# Reading substitutions in a nanobody against peroxiredoxin

The target is a peroxiredoxin from Gammaproteobacteria: AKQSEKGLILYFYPKDNTSGCSVQAQDFSQHLTQLQQLGYQVIGVSRDSIKSHEKFIANQQINFALVSDTDEQLCQYFGIIAEKKLYGKVSLGVVRSTLIFDNAGKLVYEMRNVRAKGHMDKLLAILPTL

The starting nanobody, numbered sequentially along its chain: QVQLVESGGGLVQAGGSLRLSCAASGLDVGLYIMGWFRQAPGKEREFVAGIDDDGLLYYADSVKGRFTISRDNSKNTQYLQMNSLKPEDTAVYYCAASYPREPAPLSDFDYWGQGTQVTVSS

In silico complex, binder last:
């Protein structure tokens, strides 16, 4: 563990190898050193299999850990699954979210229903205030 | 200059299968909400299937379990696999695309293809 670790950034994304999820993973990878200097580890969570994660990591050169939540235990615990609608049709999906925990494991900040584009800028703005 | 070009339509016997393709240019299918609609003669255009920019899938009740929407971002193309086809699936099928808007639900699509005919004989 890092000596200066302040906490954990746990982010939830809908699905490996989609454009939005790839952009978000690239943003986290490109800023990982900066986030670690602020004292944070990064973990990504999706419902994809471990094999899918291995391909996603290789395809995008991801340099942080991904967790395979195939049975939705983490997603359900943190309330990440919600109804989404398109043309009146309902589907249950992962709401793109970022949860920030302190080094005691306490949730100290949450960003829910976020867009992949521009999310890193917002995250970097809030982290120093925590 | 967005263009959506459908292909893969045709005549098929009931119970058969077809795969429709929609090749896109002027937009990135991975950043857009993509959809398939259909219109039978004398009827309003109806939603068939959609895939949003996060990869979540949506289906009309009449096609759920029989149709599968997907996309291939490297080919900038979306697909509609249609299995167990019925005569009531006969229609012109349209590819559609819309840029996602927050926070309101999408109520209409911005771009449309010219359509491809699917005819299912009994």
């Amino acid at each position: 563990a890092k000596q200066s670790e302040k906490g954990l950034i746990l982010y939830f994304y809908p699905k490996d190898n989609t454009s939005g999820c790839s952009v978000q993973a690239q943003d986290f990878s490109q800023h990982l050193t900066q986030l670690q200097q602020l004292g944070y580890q990064v973990i990504g969570v999706s419902r994809d299999s471990i094999k899918s994660h291995e391909k996603f990591i290789a395809n995008q050169q991801i340099n942080f850990a991904l967790v395979s939540d195939t049975d939705e235990q983490l997603c359900q615990y943190f309330g990440i699954i919600a109804e989404k609608k398109l043309y009146g049709k309902v589907s249950l999906g992962v709401v793109r979210s970022t949860l920030i925990f302190d080094n005691a494991g306490k949730l100290v900040y949450e960003m829910r229903n976020v867009r992949a584009k521009g999310h890193m800028d917002k995250l970097l703005a809030i982290l120093p205030t925590l | 200059q967005v263009q959506l070009v459908e292909s893969g339509g045709g005549l098929v016997q009931a119970g058969g299968s077809l795969r429709l393709s929609c090749a896109a240019s002027g937009l990135d299918v991975g950043l857009y909400i993509m959809g398939w609609f259909r219109q039978a003669p004398g009827k309003e255009r109806e939603f068939v299937a959609g895939i949003d920019d996060d990869g979540l899938l949506y289906y009309a009740d009449s096609v759920k379990g029989r149709f599968t929407i997907s996309r291939d971002n490297s080919k900038n193309t979306q697909y509609l696999q249609m299995n167990s086809l019925k005569p009531e699936d006969t229609a012109v099928y349209y590819c559609a695309a819309s840029y996602p808007r927050e926070p309101a639900p999408l109520s209409d699509f911005d771009y449309w293809g010219q359509g491809t005919q699917v005819t299912v004989s009994s």

All structures and outcomes here are computed predictions, untested by experiment.

## Mutant 1: Tyr102

Q: Does tyrosine in place of the nanobody's Glu102 favour binding or disfavour it?

A: It strongly disfavours predicted binding, so the starting design remains the reference, our best so far. Glu102, in CDR3, forms a salt bridge with target Arg115. Tyrosine lacks the necessary charge, which may be why the mutant has no reliable pose.

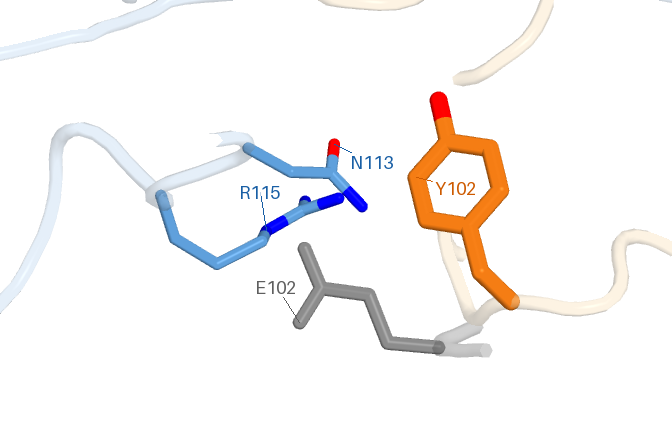
Tyrosine (orange) in place of Glu102 (gray), laid onto the reference pose beside target Asn113 and Arg115 (blue). The close-ups each come from a single predicted structure, whose polar contacts are dashed; only those that persist from model to model count as bonds in the text.

## Mutant 2: Asn28, Asn30, Gln56, Gln102

Q: Is binding preserved with asparagine in place of Asp28 and Gly30, and glutamine in place of Leu56 and Glu102?

A: No, it is predicted to fall sharply. Asp28 and Gly30 only graze target Ser19, so likelier causes are the lost charge at 102 and a polar replacement for Leu56, which rests on a target strand at Ser91 to Gly93.

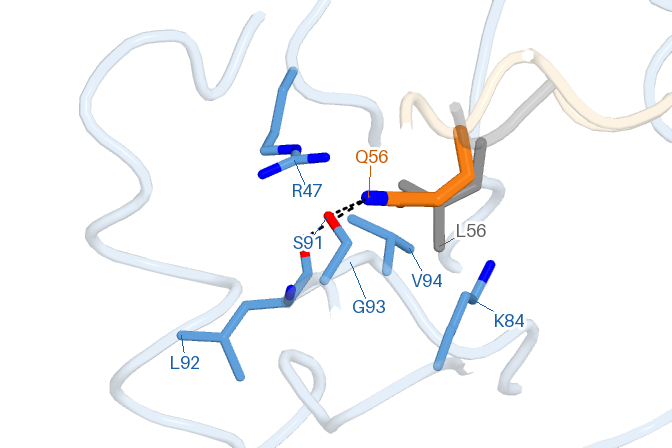
Glutamine in place of Leu56, near target Lys84, Ser91 and Leu92.

## Mutant 3: Gln102

Q: Is glutamine in place of Glu102, on its own, a help, a hindrance or neither?

A: A large hindrance to modelled binding. Glutamine keeps roughly the shape of glutamate without its charge, suggesting that this reference depends on the salt bridge to target Arg115.

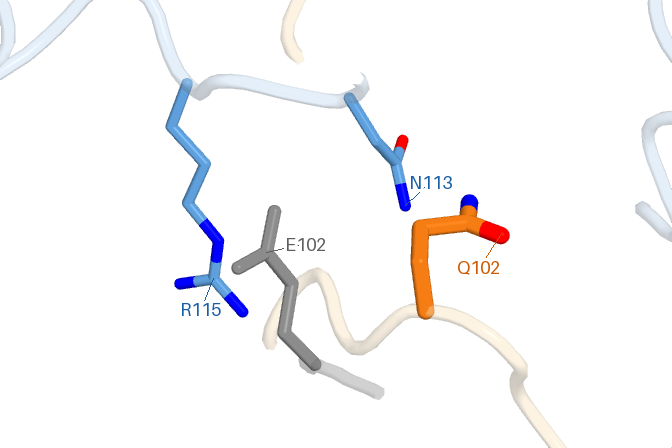
Glutamine in place of Glu102, near target Asn113 and Arg115.

## Mutant 4: Ile58

Q: With isoleucine in place of Tyr58, does the mutant retain less affinity than the reference?

A: Yes, far less is predicted. Tyr58, in CDR2, lies against target Lys84, Lys85, Leu86, Lys89 and Ser91. No dependable pose emerges with isoleucine, whose short, branched side chain probably cannot cover that surface as a ring does.

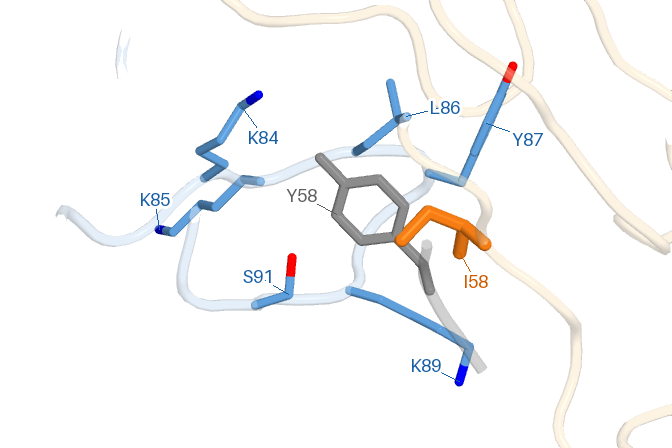
Isoleucine in place of Tyr58, near target Lys84, Leu86 and Lys89.

## Mutant 5: Ile29, Val33, Phe58, Thr106

Q: How does binding look with isoleucine in place of Val29, valine in place of Ile33, phenylalanine in place of Tyr58 and threonine in place of Leu106?

A: Promising: predicted binding improves, and this becomes the reference. Phe58 keeps the tyrosine's contacts and adds target Val90. Thr106 trades packing against target Leu86 for a backbone hydrogen bond with Tyr87, although nanobody Asp108 and Phe109 lose their hold on that tyrosine. Val33 still meets target Leu86, and Ile29 makes no lasting contact. No single substitution can take the credit.

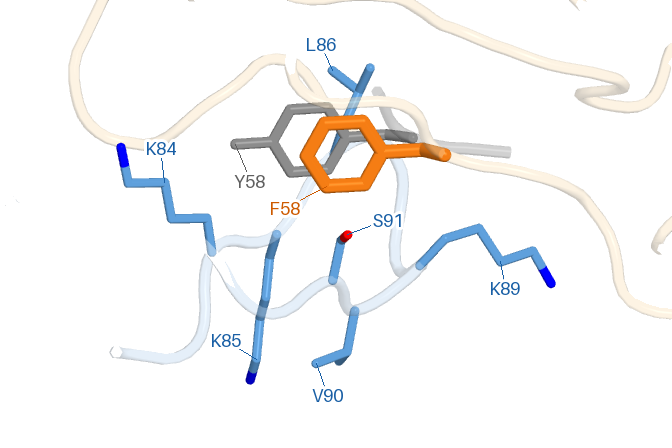
Phenylalanine in place of Tyr58, near target Lys84, Leu86 and Val90.

## Mutant 6: Tyr58, Leu106

Q: Do tyrosine in place of Phe58 and leucine in place of Thr106 favour binding or disfavour it?

A: They disfavour it in the prediction, leaving the pose uncertain. Since Ile29 and Val33 remain, the previous gain seems to require the less polar ring at 58, the threonine at 106, or both.

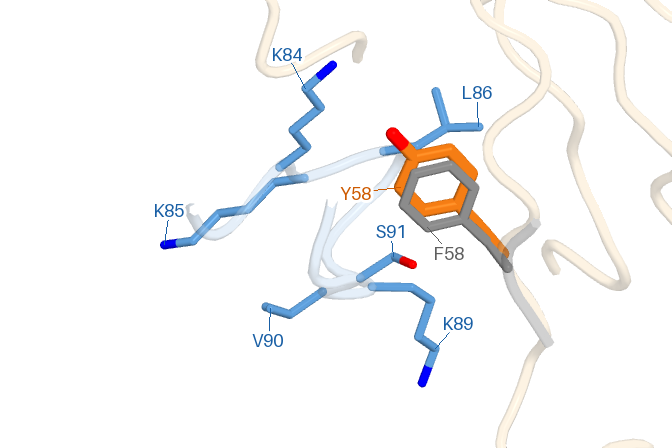
Tyrosine in place of Phe58, near target Lys84, Leu86 and Val90.

## Mutant 7: Tyr31, Asp58, Leu104, Phe106

Q: Is binding preserved with tyrosine in place of Leu31, aspartate in place of Phe58, leucine in place of Ala104 and phenylalanine in place of Thr106?

A: No, computed binding is greatly reduced. A small charged group plausibly cannot replace the packing of Phe58. The other substitutions add bulk beside target Ser19, Leu86 and Tyr87 and could share the blame.

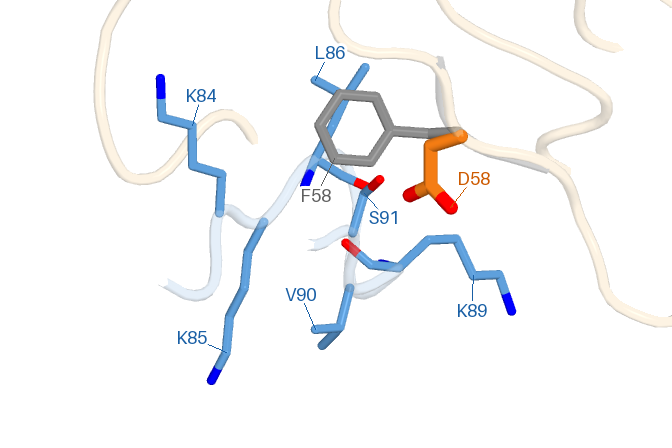
Aspartate in place of Phe58, laid onto the reference pose near target Lys84, Leu86 and Lys89.

## Mutant 8: Trp54, Tyr55, Asn58, Tyr104

Q: What is the verdict on tryptophan in place of Asp54, tyrosine in place of Gly55 and Ala104, and asparagine in place of Phe58?

A: A severe hindrance to predicted binding. Asp54 touches target Pro14 and forms salt bridges with Lys84 and Arg96, which tryptophan cannot do. The ring at 58 also goes, and without a trustworthy pose the cause stays open.

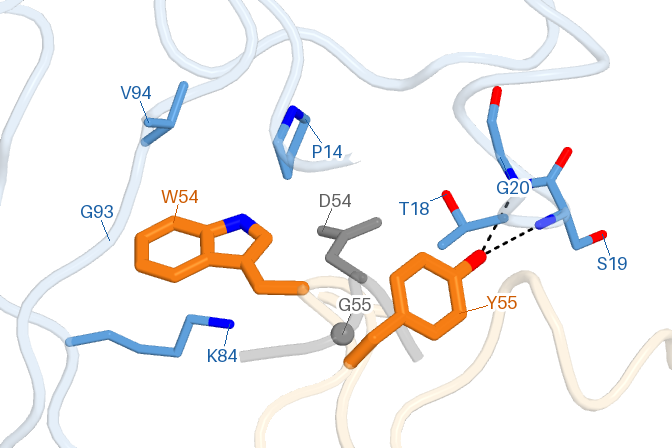
Tryptophan in place of Asp54 and tyrosine in place of Gly55, near target Pro14, Thr18 and Lys84.

## Mutant 9: Ser105

Q: With serine in place of Pro105, does the mutant retain less affinity than the reference?

A: No, it is predicted to hold far more, and becomes the reference. The local contacts do not explain this: Pro105 shares a backbone hydrogen bond with target Tyr87, which serine merely brushes.

The pose shifts, however. Nanobody Asp28 gains a hydrogen bond to target Ser19, Asp52 a salt bridge to target Lys84, and Tyr99 a backbone hydrogen bond to target Arg115. Removing proline's rigid ring may let CDR3 relax and the nanobody settle more closely.

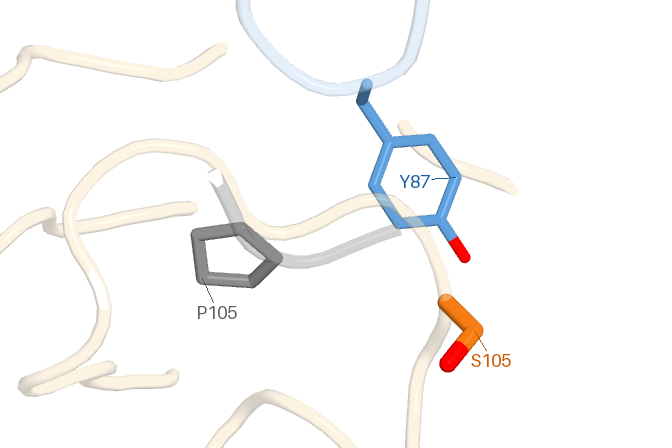
Serine in place of Pro105 near target Tyr87, with the old nanobody laid onto the new pose.

## Mutant 10: Asp56, Ser99, Thr104, Pro106

Q: How does binding look with aspartate in place of Leu56, serine in place of Tyr99, threonine in place of Ala104 and proline in place of Thr106?

A: Poor; modelled binding deteriorates greatly. Asp56 gains a salt bridge to target Lys84 but gives up packing against Ser91 and Gly93. Ser99 keeps the backbone bond to target Arg115 without the ring's packing, and Pro106 loses the bond to target Tyr87. The new charge pair apparently cannot repay these losses.

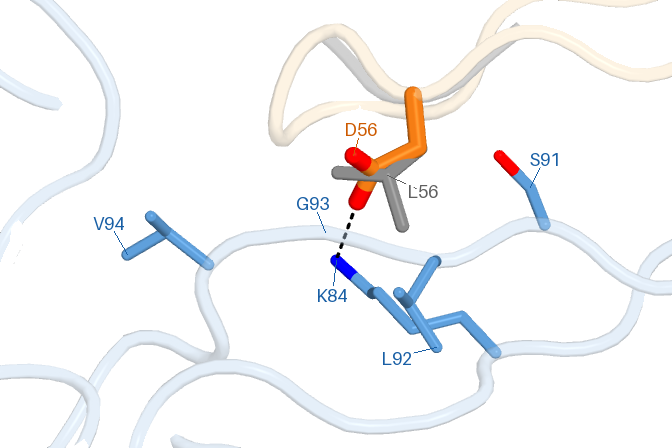
Aspartate in place of Leu56, near target Lys84, Ser91 and Gly93.

## Mutant 11: Phe103

Q: Does phenylalanine in place of Pro103 favour binding or disfavour it?

A: It heavily disfavours predicted binding. Pro103 sits against target Leu86 and bonds backbone to backbone with Tyr87, whereas phenylalanine finds no stable contact. The pose moves, and the three interactions gained with Ser105 vanish. This proline may hold CDR3 in a useful shape.

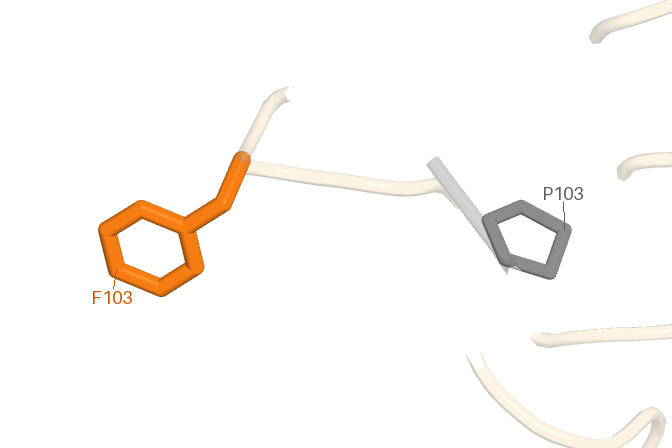
Phenylalanine in place of Pro103, with the old nanobody laid onto the new pose and no target residue close enough to draw.

## Mutant 12: Tyr28, Leu54, Trp58, Met106

Q: Is binding preserved with tyrosine in place of Asp28, leucine in place of Asp54, tryptophan in place of Phe58 and methionine in place of Thr106?

A: No, it is expected to drop steeply, and no clear pose forms. The two aspartates that engage target Ser19, Lys84 and Arg96 are gone. Tryptophan may also be too large at 58, though its effect is not isolated.

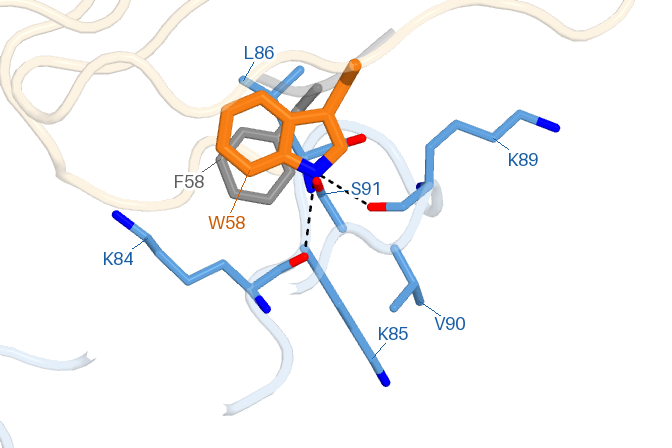
Tryptophan in place of Phe58, near target Lys84, Leu86 and Lys89.

## Mutant 13: Thr53, Leu58, Glu59, Arg103

Q: Are threonine in place of Asp53, leucine in place of Phe58, glutamate in place of Tyr59 and arginine in place of Pro103 a help or a hindrance?

A: A major hindrance, by prediction. Asp53 and Tyr59 scarcely reach the target, so suspicion falls on losing Phe58 and Pro103, which both press against target Leu86. The new contacts are too uncertain to read.

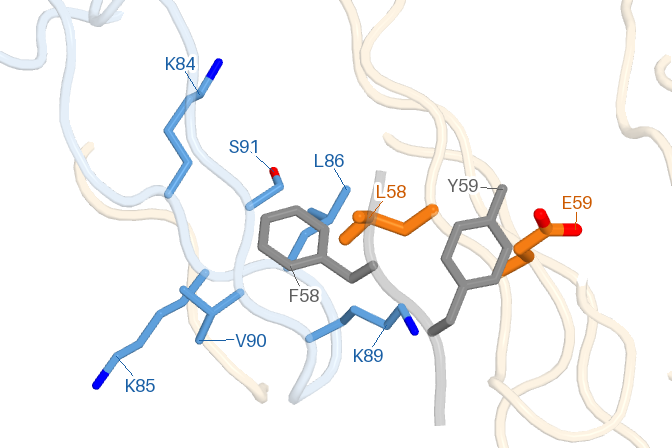
Leucine in place of Phe58 and glutamate in place of Tyr59, near target Leu86 and Lys89.

## Mutant 14: Thr28, Asn52, Asp56, Arg99

Q: Is less affinity retained with threonine in place of Asp28, asparagine in place of Asp52, aspartate in place of Leu56 and arginine in place of Tyr99?

A: Yes, computed affinity is lower. Thr28 loses the hydrogen bond to target Ser19, and Asn52 the salt bridge to target Lys84. Asp56 pairs with that lysine instead, but packing at 56 and 99 disappears. New hydrogen bonds, from nanobody Asn73 to target Ser19 and nanobody Arg101 to target Val114, may cushion the loss.

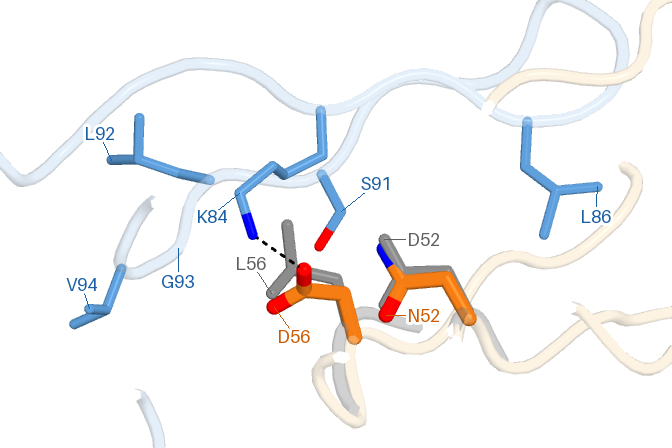
Aspartate in place of Leu56 and asparagine in place of Asp52, near target Lys84, Leu86 and Ser91.

## Mutant 15: Asn52, Pro101

Q: How do asparagine in place of Asp52 and proline in place of Arg101 look for binding?

A: Poor; predicted binding is far weaker. Arg101 lies near the like charges of target Lys84 and Arg115, yet it also packs against Arg115 and hydrogen-bonds to target Asn113. Losing that side chain, stiffening the loop and neutralising Asp52 probably outweigh any relief from repulsion.

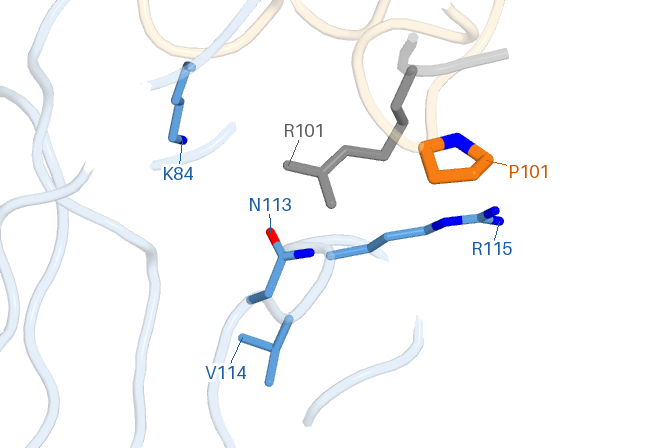
Proline in place of Arg101, near target Lys84, Asn113 and Arg115.

## Mutant 16: Ile54, Trp103

Q: Do isoleucine in place of Asp54 and tryptophan in place of Pro103 favour binding or disfavour it?

A: They strongly disfavour modelled binding, and the pose is unresolved. Isoleucine cannot form salt bridges with target Lys84 and Arg96, while tryptophan may disturb CDR3 as phenylalanine does at the same position.

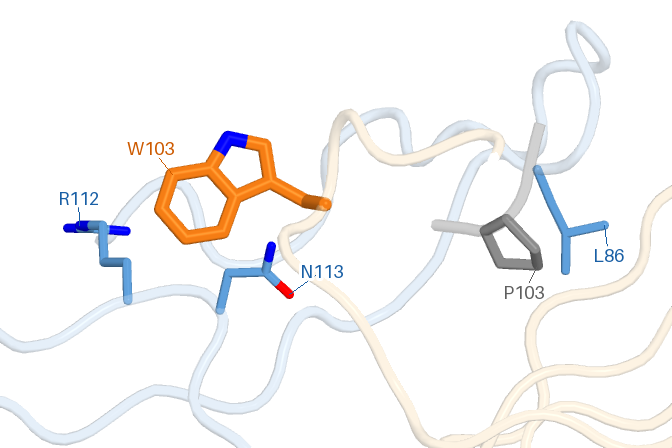
Tryptophan in place of Pro103, laid onto the reference pose near target Leu86, Arg112 and Asn113.

## Mutant 17: Val29, Phe56

Q: Is binding preserved with valine in place of Ile29 and phenylalanine in place of Leu56?

A: Preserved and improved in the prediction, making this the reference. Phe56 keeps target Lys84, Ser91 and Gly93 and also reaches Leu92, Val94 and Val95. Nanobody Ser105 takes over from Pro103 in bonding to target Tyr87, and nanobody Val33 leaves target Leu86. Position 29 has no steady contact either way, so the ring's wider coverage is the likelier cause, though it is not tested alone.

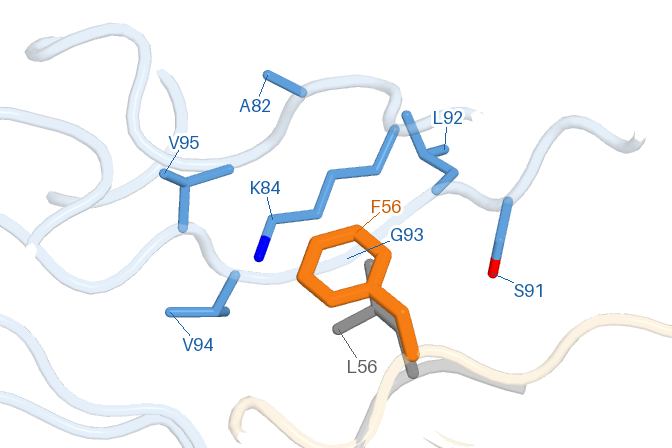
Phenylalanine in place of Leu56, near target Lys84, Leu92, Val94 and Val95.

## Mutant 18: Ser56, Leu58, Thr99, Trp109

Q: What is the verdict on serine in place of Phe56, leucine in place of Phe58, threonine in place of Tyr99 and tryptophan in place of Phe109?

A: A large hindrance to expected binding. Three rings that cover the target's strands and Arg115 are removed, while a fourth grows beside target Tyr87. Lost packing is a plausible cause, but there is no firm pose to confirm it.

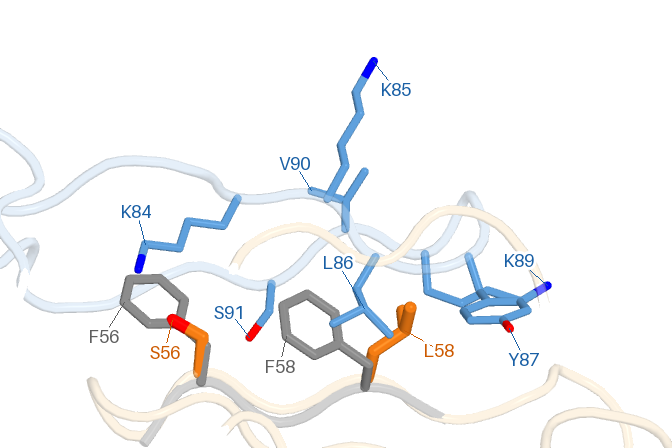
Leucine in place of Phe58 and serine in place of Phe56, laid onto the reference pose near target Lys84, Leu86 and Ser91.

## What this target wants

Mutant 17 is the best overall, with far better predicted binding than the start. It differs from it at Val33, Phe56, Phe58, Ser105 and Thr106: QVQLVESGGGLVQAGGSLRLSCAASGLDVGLYVMGWFRQAPGKEREFVAGIDDDGFLFYADSVKGRFTISRDNSKNTQYLQMNSLKPEDTAVYYCAASYPREPASTSDFDYWGQGTQVTVSS

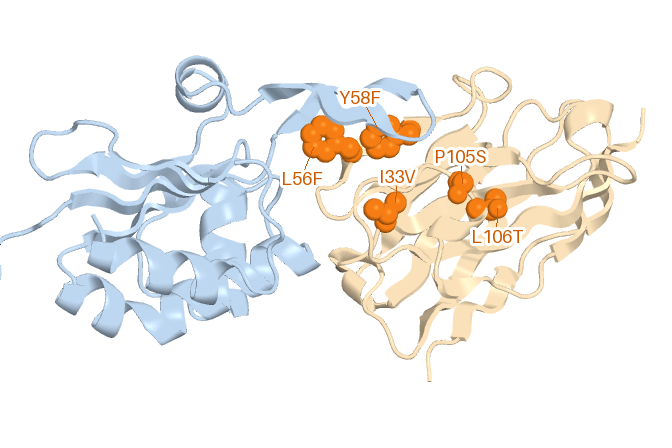
The final complex, with the target pale blue, the nanobody pale orange and side chains that differ from the start as orange spheres.

The predictions favour phenylalanines at nanobody positions 56 and 58, spread over the target's strands between Lys84 and Val95. Beside them they favour acidic side chains: Asp52 and Asp54 both pair with target Lys84, and Asp54 also with target Arg96. In CDR1, Asp28 adds a hydrogen bond to target Ser19.

Around target Leu86 and Tyr87, they favour a rigid Pro103 with small, polar Ser105 and Thr106, alongside the nanobody's Phe37, Phe47 and Phe109. Nanobody Tyr99 and Arg101 pack against target Arg115. The charge of Glu102 matters in the starting design, although its salt bridge is not among the final contacts.

The predictions argue against bulk at 103, proline at 105 and a non-aromatic residue at 58. Less directly, since the evidence comes from combined substitutions, they also discourage polar side chains at 56 and removing the acids at 52 and 54.